# Mutating an antibody Fv against a TrmB-family protein

The target was a putative TrmB-family transcription factor from Gammaproteobacteria, possibly a single domain of it: MLKRVMQLGRADIGEIAQGLPQERSVVSRHLQMLLEAGIVRGTKVSRQMFYEVDGPAVVARLEAILEHMKSLAPFCCPGTS

The starting binder was an antibody Fv: VH: QVQLQQSGAELVKPGASVKLSCKASGYNFAINYMQWVKQRPGQGLEWIGEIFPVLGTTNYNQKFKGKATLTVDTSSSTAYMQLSSLTSEDSAVYYCANHTYENDYWGQGTTLTVSS VL: DVVMTQTPLSLPVSLGDQASISCRSSQSLLSSKGNNYLHWYLQKPGQSPKLLIYKASNRFSGVPDRFSGSGSGTDFTLKISRVEAEDLGVYFCSQDKTLPPTFGGGTKLEIK

Computed backbone of the complex, before any changes:
Amino acid sequence: MLKRVMQLGRADIGEIAQGLPQERSVVSRHLQMLLEAGIVRGTKVSRQMFYEVDGPAVVARLEAILEHMKSLAPFCCPGTS
Amino acid sequence: QVQLQQSGAELVKPGASVKLSCKASGYNFAINYMQWVKQRPGQGLEWIGEIFPVLGTTNYNQKFKGKATLTVDTSSSTAYMQLSSLTSEDSAVYYCANHTYENDYWGQGTTLTVSS
Amino acid sequence: DVVMTQTPLSLPVSLGDQASISCRSSQSLLSSKGNNYLHWYLQKPGQSPKLLIYKASNRFSGVPDRFSGSGSGTDFTLKISRVEAEDLGVYFCSQDKTLPPTFGGGTKLEIK
Repeated sequence: MLKRVMQLGRADIGEIAQGLPQERSVVSRHLQMLLEAGIVRGTKVSRQMFYEVDGPAVVARLEAILEHMKSLAPFCCPGTS
Repeated sequence: QVQLQQSGAELVKPGASVKLSCKASGYNFAINYMQWVKQRPGQGLEWIGEIFPVLGTTNYNQKFKGKATLTVDTSSSTAYMQLSSLTSEDSAVYYCANHTYENDYWGQGTTLTVSS
Repeated sequence: DVVMTQTPLSLPVSLGDQASISCRSSQSLLSSKGNNYLHWYLQKPGQSPKLLIYKASNRFSGVPDRFSGSGSGTDFTLKISRVEAEDLGVYFCSQDKTLPPTFGGGTKLEIK
């Protein structure tokens, strides 16, 4: 699903679901999970919701993961310095 | 089937606060805006505001800022509207609603009467 | 706020007549993508409003084809080609191009 959203850029739930084998309700639940995680953001235009990957939020999460891995490096990879 | 079940009629005194509820079923509550609308006899319909349940983010009609506070409990699929500092101008029927181009869901309305 | 002006306020008709209701907005409801964010509702006595027409001219699911919407920009019309008893009630236009969404004052469709 995330790949589909990335390919479309900014899309409504119908456009996202059209290219996926899952039922509409499963797509809806995955969108909820991605919204909760901050990976996807929603924009409302009139009565229509559009979804897109929140690039800055994803980058920030990857940076935080990298920083955490750096803090573990002395413990997992002795002598690599 | 989709249902929006609103709390029962309220009779309250001026200056009090009241919290109205709207329980949703039959659709994904978390990713659908819940809107609130006021209807007074002879005054038509007024949009109060809306809330996006998954994020708790709100948009208010400026006229109702400070009067209305929208909240949700996603675990129970219930939306709430608190109205504060009640006056007779707040006596109305209040609807919760979810509007898309595929769906048009309205609660049955809650009558609020503010009377001394 | 966008002011929505409906005329007439009351529309007495005989069953089988054509009815026409006007809605005028204080600002254009036409988007750069060609959508008119103007919607029509019917509220029957004792009921919540129900959507009839969205984006000026699209009938909502289950709405009979005797209902049609037209217009663009600031001037919009709802037509009922042959009024039936079940069509009686108050009709509202609304816009949601610009926050806050606003409603017309309503038109009561009633029997002569």

Residues are numbered sequentially along each chain. All structures and binding effects described here were computed, not observed.

The site had two parts. A target helix presented Ser28, Gln32, Leu35 and Glu36 to the heavy-chain CDR-H1 and CDR-H2 loops, with Arg24 meeting CDR-H3. Nearby, the target's strand residues Lys44 and Met49 flanked a loop bearing Ser46 and Arg47, which both antibody chains touched. Each trial was compared with the baseline, the best design so far.

## Trial 1: heavy-chain Ile31Thr, light-chain Tyr37Trp

With threonine in place of heavy-chain Ile31 and tryptophan in place of light-chain Tyr37, the binder was predicted to underperform the baseline badly. Ile31 had rested against the target's Ser28, Gln32 and Leu35, and Tyr37 against Ser46. Threonine offers less nonpolar surface and tryptophan needs more room, but no reliable pose emerged to test either explanation.

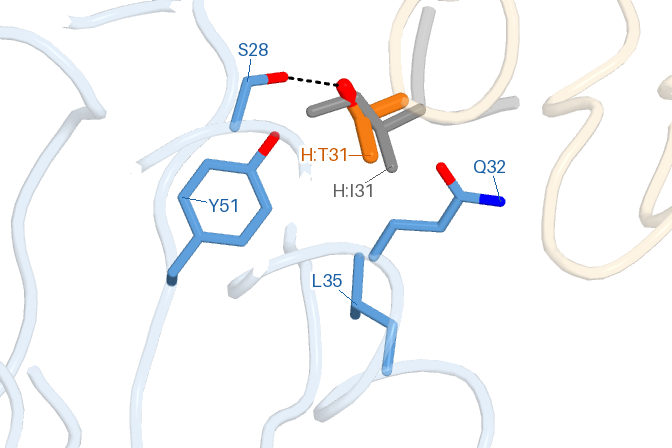
Heavy-chain Ile31Thr near Ser28, Gln32 and Leu35, with the old side chain gray, the new one orange and target residues blue. Dashes in these pictures mark polar contacts in a single prediction; a bond that most other predictions lack is treated as absent in the text.

## Trial 2: heavy-chain Val54Leu and His99Lys, light-chain His39Ser

Against the baseline, leucine in place of heavy-chain Val54, lysine in place of heavy-chain His99 and serine in place of light-chain His39 were predicted to make a poorer binder. Val54 had touched the target's Leu35 and Glu36, and both histidines had lain against Arg47. The variant's pose was uncertain, though lysine might have repelled that arginine.

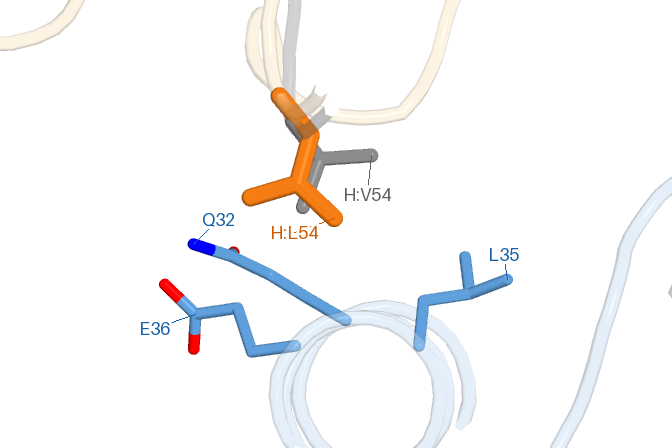
Heavy-chain Val54Leu near the target's Gln32, Leu35 and Glu36.

## Trial 3: heavy-chain Phe52Leu and Tyr101Met

In the variant with leucine in place of heavy-chain Phe52 and methionine in place of heavy-chain Tyr101, modelled binding was far weaker. Phe52 had covered the target's Met49, while Tyr101 had hydrogen-bonded to Ser46 and leaned on Arg47. No convincing pose was found, perhaps because both rings and the hydroxyl were gone.

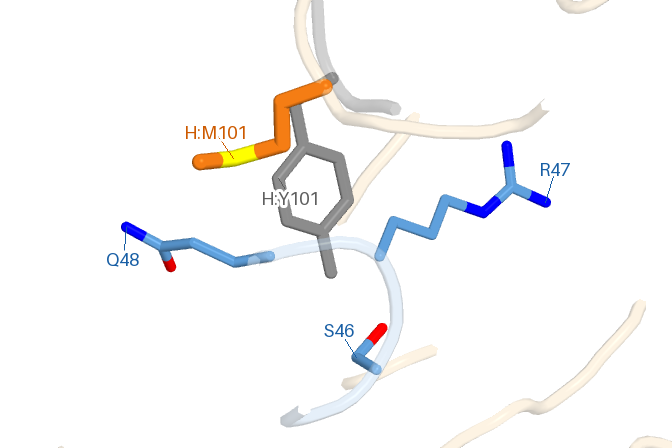
Heavy-chain Tyr101Met laid onto the earlier pose, near the target's Ser46, Arg47 and Gln48.

## Trial 4: heavy-chain Ala30Arg and Thr100Asp, light-chain Tyr37Leu

In the presence of arginine in place of heavy-chain Ala30, aspartate in place of heavy-chain Thr100 and leucine in place of light-chain Tyr37, predicted binding was greatly diminished. The original residues had, respectively, met the target's Gln32, grazed Arg47 and rested on Ser46. Arginine may have been too bulky, but without a trustworthy pose the cause remained open.

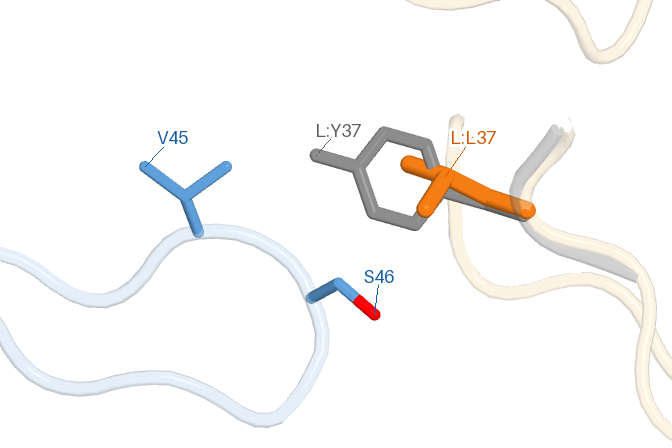
Light-chain Tyr37Leu laid onto the earlier pose, near the target's Val45 and Ser46.

## Trial 5: heavy-chain Leu55Lys, light-chain Lys33Asn

Given lysine in place of heavy-chain Leu55 and asparagine in place of light-chain Lys33, the Fv was expected to bind better. Leu55 had only brushed the target's Leu35, whereas lysine hydrogen-bonded to its backbone, an interaction suited to a long side chain with a donor at its tip. Light-chain position 33 made no lasting contact in either form.

Elsewhere, heavy-chain Tyr101 gained contact with the target's Gln48, and Arg47 switched its salt bridge from light-chain Asp96 to heavy-chain Asp104. Both mutations entered the baseline, their separate contributions unknown.

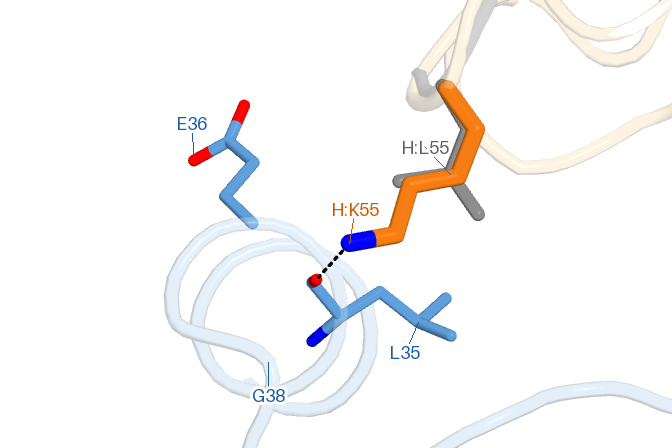
Heavy-chain Leu55Lys near the target's Leu35, Glu36 and Gly38.

## Trial 6: heavy-chain Tyr33Lys and Tyr101Arg, light-chain Tyr37Asp

With lysine in place of heavy-chain Tyr33, arginine in place of heavy-chain Tyr101 and aspartate in place of light-chain Tyr37, the binder was predicted to fall far below the baseline. Tyr33 had lain against the target's Lys44 and Met49, and the other tyrosines against the Ser46 loop. The complex could not be modelled confidently. Lost rings and positive charges beside Lys44 and Arg47 were plausible causes.

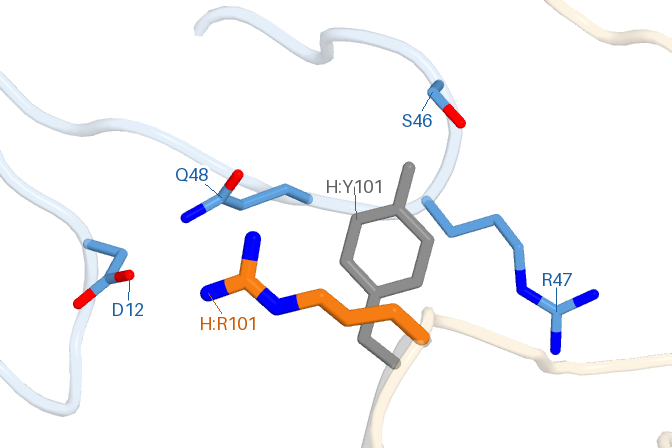
Heavy-chain Tyr101Arg laid onto the earlier pose, near the target's Asp12, Ser46, Arg47 and Gln48.

## Trial 7: heavy-chain Val54Met and Tyr101Lys

Against the baseline, methionine in place of heavy-chain Val54 and lysine in place of heavy-chain Tyr101 were predicted to leave a much poorer binder. Methionine kept valine's contacts. Lysine traded tyrosine's interactions for a salt bridge with the target's Asp12 and a backbone-to-backbone hydrogen bond with Arg47. The pose shifted, separating heavy-chain Ile31 from Ser28 and heavy-chain Lys55 from Leu35. The new bridge apparently did not repay these losses.

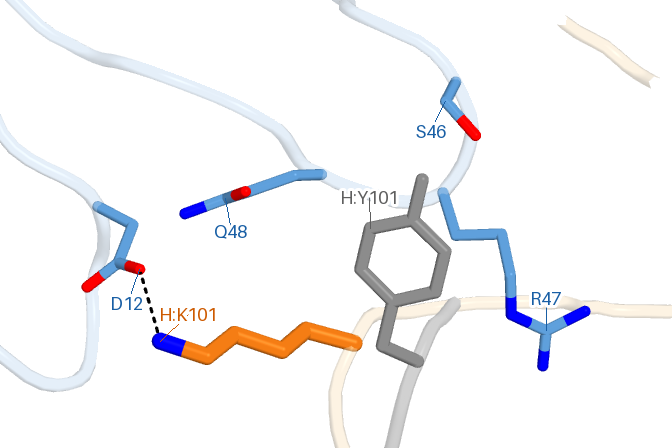
Heavy-chain Tyr101Lys near the target's Asp12, Ser46, Arg47 and Gln48.

## Trial 8: heavy-chain Ile31Lys, light-chain Asp96Thr

In the variant with lysine in place of heavy-chain Ile31 and threonine in place of light-chain Asp96, computed binding was much weaker. Ile31 had fitted against the target helix, and Asp96 had hydrogen-bonded to Ser46. No dependable pose resulted. Burying a charge near Leu35 or removing one near Arg47 could each have been costly.

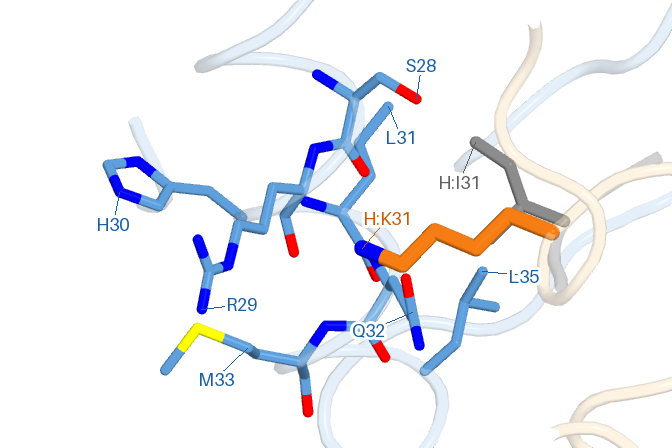
Heavy-chain Ile31Lys laid onto the earlier pose, near the target's Ser28, Gln32 and Leu35.

## Trial 9: heavy-chain Val54Asn and His99Trp

In the presence of asparagine in place of heavy-chain Val54 and tryptophan in place of heavy-chain His99, predicted binding was diminished. The pose moved, and asparagine hydrogen-bonded to the backbone of the target's Gln7 instead of touching Leu35 and Glu36. Tryptophan, possibly too large, lost histidine's contact with Arg47. Heavy-chain Asp104 also lost its bridge to Arg47, and heavy-chain Tyr101 its contact with Gln48.

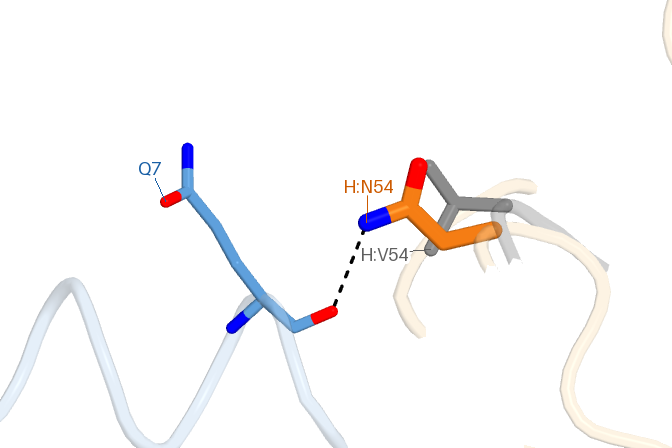
Heavy-chain Val54Asn near the target's Gln7, with the old binder laid onto the new pose.

## Trial 10: heavy-chain Tyr33Trp and Val54Ile

Given tryptophan in place of heavy-chain Tyr33 and isoleucine in place of heavy-chain Val54, the Fv was expected to bind worse. Tryptophan still met the target's Lys44 and Met49, while isoleucine kept Glu36 but exchanged Leu35 for Gln32. Arg47's salt bridge returned from heavy-chain Asp104 to light-chain Asp96. These modest changes did not clearly explain the decline.

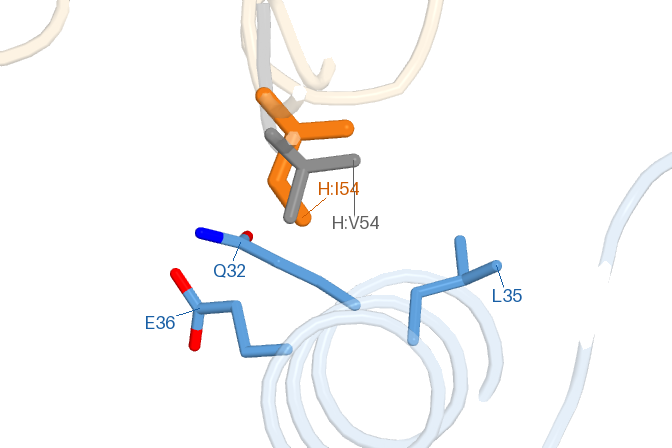
Heavy-chain Val54Ile near the target's Gln32, Leu35 and Glu36.

## Trial 11: heavy-chain Phe52Met and Thr100Ser, light-chain Asp96Asn

With methionine in place of heavy-chain Phe52, serine in place of heavy-chain Thr100 and asparagine in place of light-chain Asp96, the binder was predicted to trail the baseline by far. Phe52 had touched the target's Met49, Thr100 had made a backbone hydrogen bond to Arg47, and Asp96 had bonded to Ser46. Though conservative, the mutations removed a ring and a charge, which might explain why no credible pose emerged.

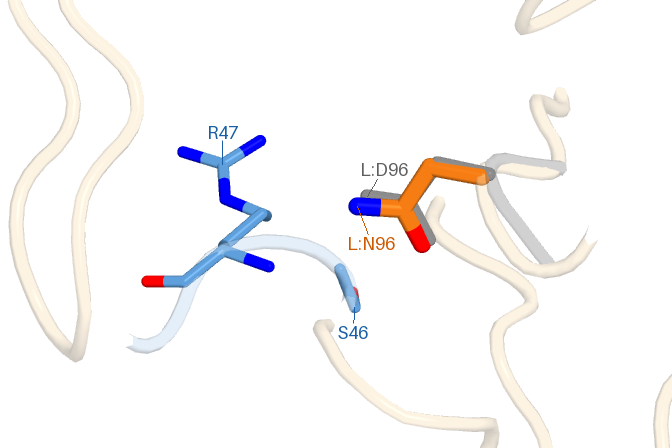
Light-chain Asp96Asn laid onto the earlier pose, near the target's Ser46 and Arg47.

## Trial 12: heavy-chain Lys55Thr, light-chain His39Asn

Against the baseline, threonine in place of heavy-chain Lys55 and asparagine in place of light-chain His39 were predicted to make a far poorer binder. Threonine, probably too short, lost the hydrogen bond to the target's Leu35 backbone. Asparagine only skimmed Arg47, where histidine's ring had packed, and the pose shifted.

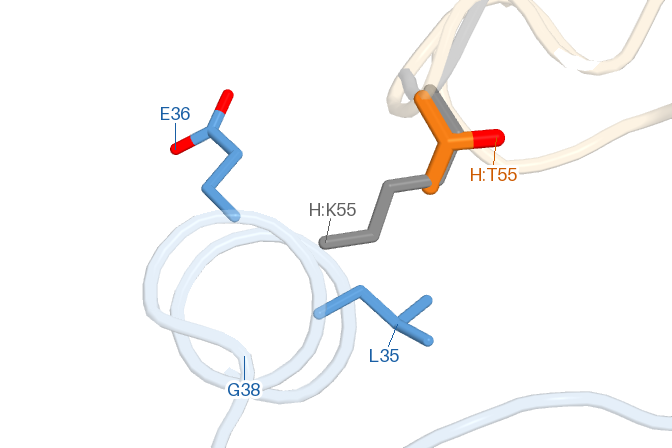
Heavy-chain Lys55Thr near the target's Leu35, Glu36 and Gly38.

## Trial 13: heavy-chain Tyr101Phe, light-chain Tyr37Asp

In the variant with phenylalanine in place of heavy-chain Tyr101 and aspartate in place of light-chain Tyr37, modelled binding was weaker. The Fv adopted a different pose. Phenylalanine met the target's Gly55 and Val59, while aspartate formed a salt bridge with Arg41 but sat near the like-charged Asp54. Both tyrosines had touched Ser46, so their removal may have released that loop.

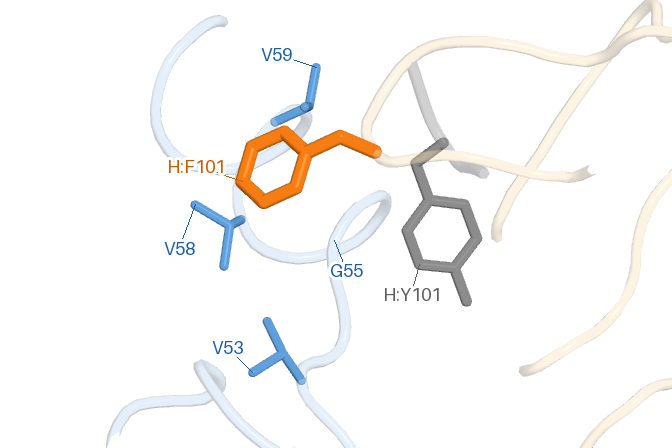
Heavy-chain Tyr101Phe near the target's Gly55 and Val59, with the old binder laid onto the new pose.

## Trial 14: heavy-chain His99Asp and Glu102Asp

In the presence of aspartate in place of both heavy-chain His99 and heavy-chain Glu102, predicted binding was enhanced. Asp99 retained histidine's contact with the target's Arg47 and added a salt bridge, while the shorter Asp102 preserved the bridge to Arg24. Charge complementarity plausibly helped, although neither mutation was tested alone. Both joined the baseline.

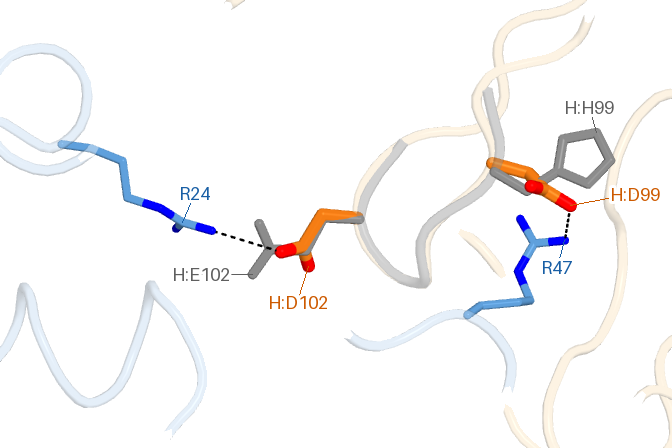
Heavy-chain His99Asp and Glu102Asp near the target's Arg24 and Arg47.

## Trial 15: heavy-chain Phe52Trp and Asp99Phe, light-chain Ser31Asp

Given tryptophan in place of heavy-chain Phe52, phenylalanine in place of heavy-chain Asp99 and aspartate in place of light-chain Ser31, the Fv was expected to bind better. Tryptophan's broader ring kept the target's Met49 and also reached Leu35 and Gly42. Phe99 lay against Arg47 without aspartate's salt bridge, but light-chain Asp96 regained its own. Light-chain position 31 had no stable contact before or after.

Heavy-chain Thr100 lost its backbone bond to Arg47, and heavy-chain Tyr101 its contact with Gln48. Wider nonpolar packing may have outweighed these losses, and all three mutations were kept.

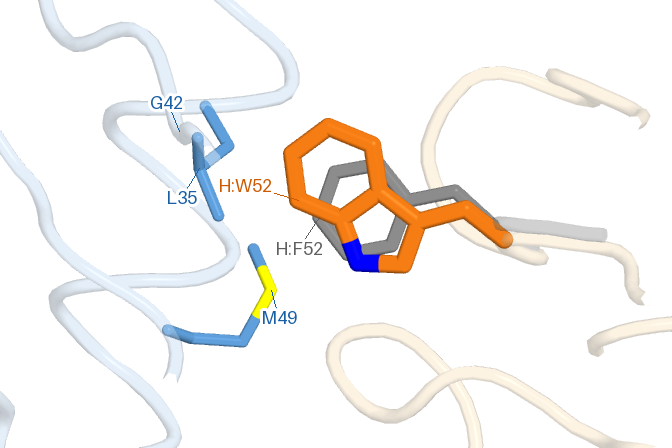
Heavy-chain Phe52Trp near the target's Leu35, Gly42 and Met49.

## The final design

The design from trial 15 was the best overall: VH: QVQLQQSGAELVKPGASVKLSCKASGYNFAINYMQWVKQRPGQGLEWIGEIWPVKGTTNYNQKFKGKATLTVDTSSSTAYMQLSSLTSEDSAVYYCANFTYDNDYWGQGTTLTVSS VL: DVVMTQTPLSLPVSLGDQASISCRSSQSLLDSNGNNYLHWYLQKPGQSPKLLIYKASNRFSGVPDRFSGSGSGTDFTLKISRVEAEDLGVYFCSQDKTLPPTFGGGTKLEIK

It carried heavy-chain Trp52, Lys55, Phe99 and Asp102, with light-chain Asp31 and Asn33. It was predicted to bind far better than the starting Fv, with moderate confidence in the modelled interface.

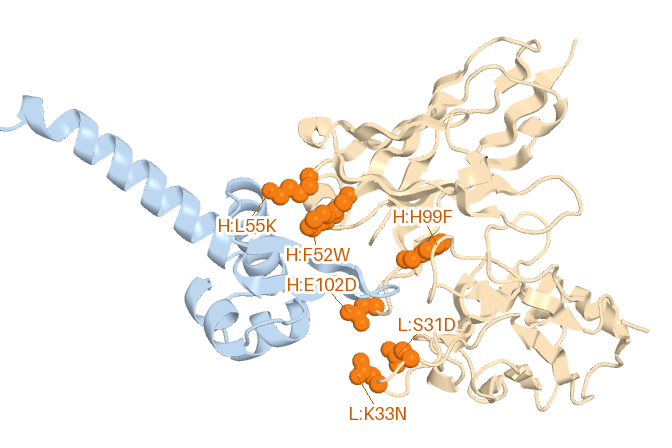
The final complex, with the target pale blue, the binder pale orange and side chains that differ from the start as orange spheres.

## What the target wants from a binder

Because mutations always came in groups, each positional preference was an inference. Around the target's Ser46 and Arg47, the predictions favored rings and acids: heavy-chain Tyr101 and Asp104, with light-chain Tyr37, His39, Tyr41 and Asp96. Heavy-chain position 99 accepted either aspartate or phenylalanine. Heavy-chain Glu50 and an acid at 102 paired with the target's Lys44 and Arg24.

Along the target helix, the predictions favored small or branched nonpolar residues in heavy-chain Ala30, Ile31 and Val54, flanked by hydrogen bonds from Asn28 and Lys55. Over the target's Met49, they favored aromatic heavy-chain residues, Tyr33 and Trp52.

They disfavored variants that put positive charge beside the target's Lys44 or Arg47, removed the ring at heavy-chain position 52, replaced the tyrosines on the Ser46 loop or neutralized light-chain Asp96. Every variant that displaced the pose was also predicted to bind worse, even when it gained a new salt bridge.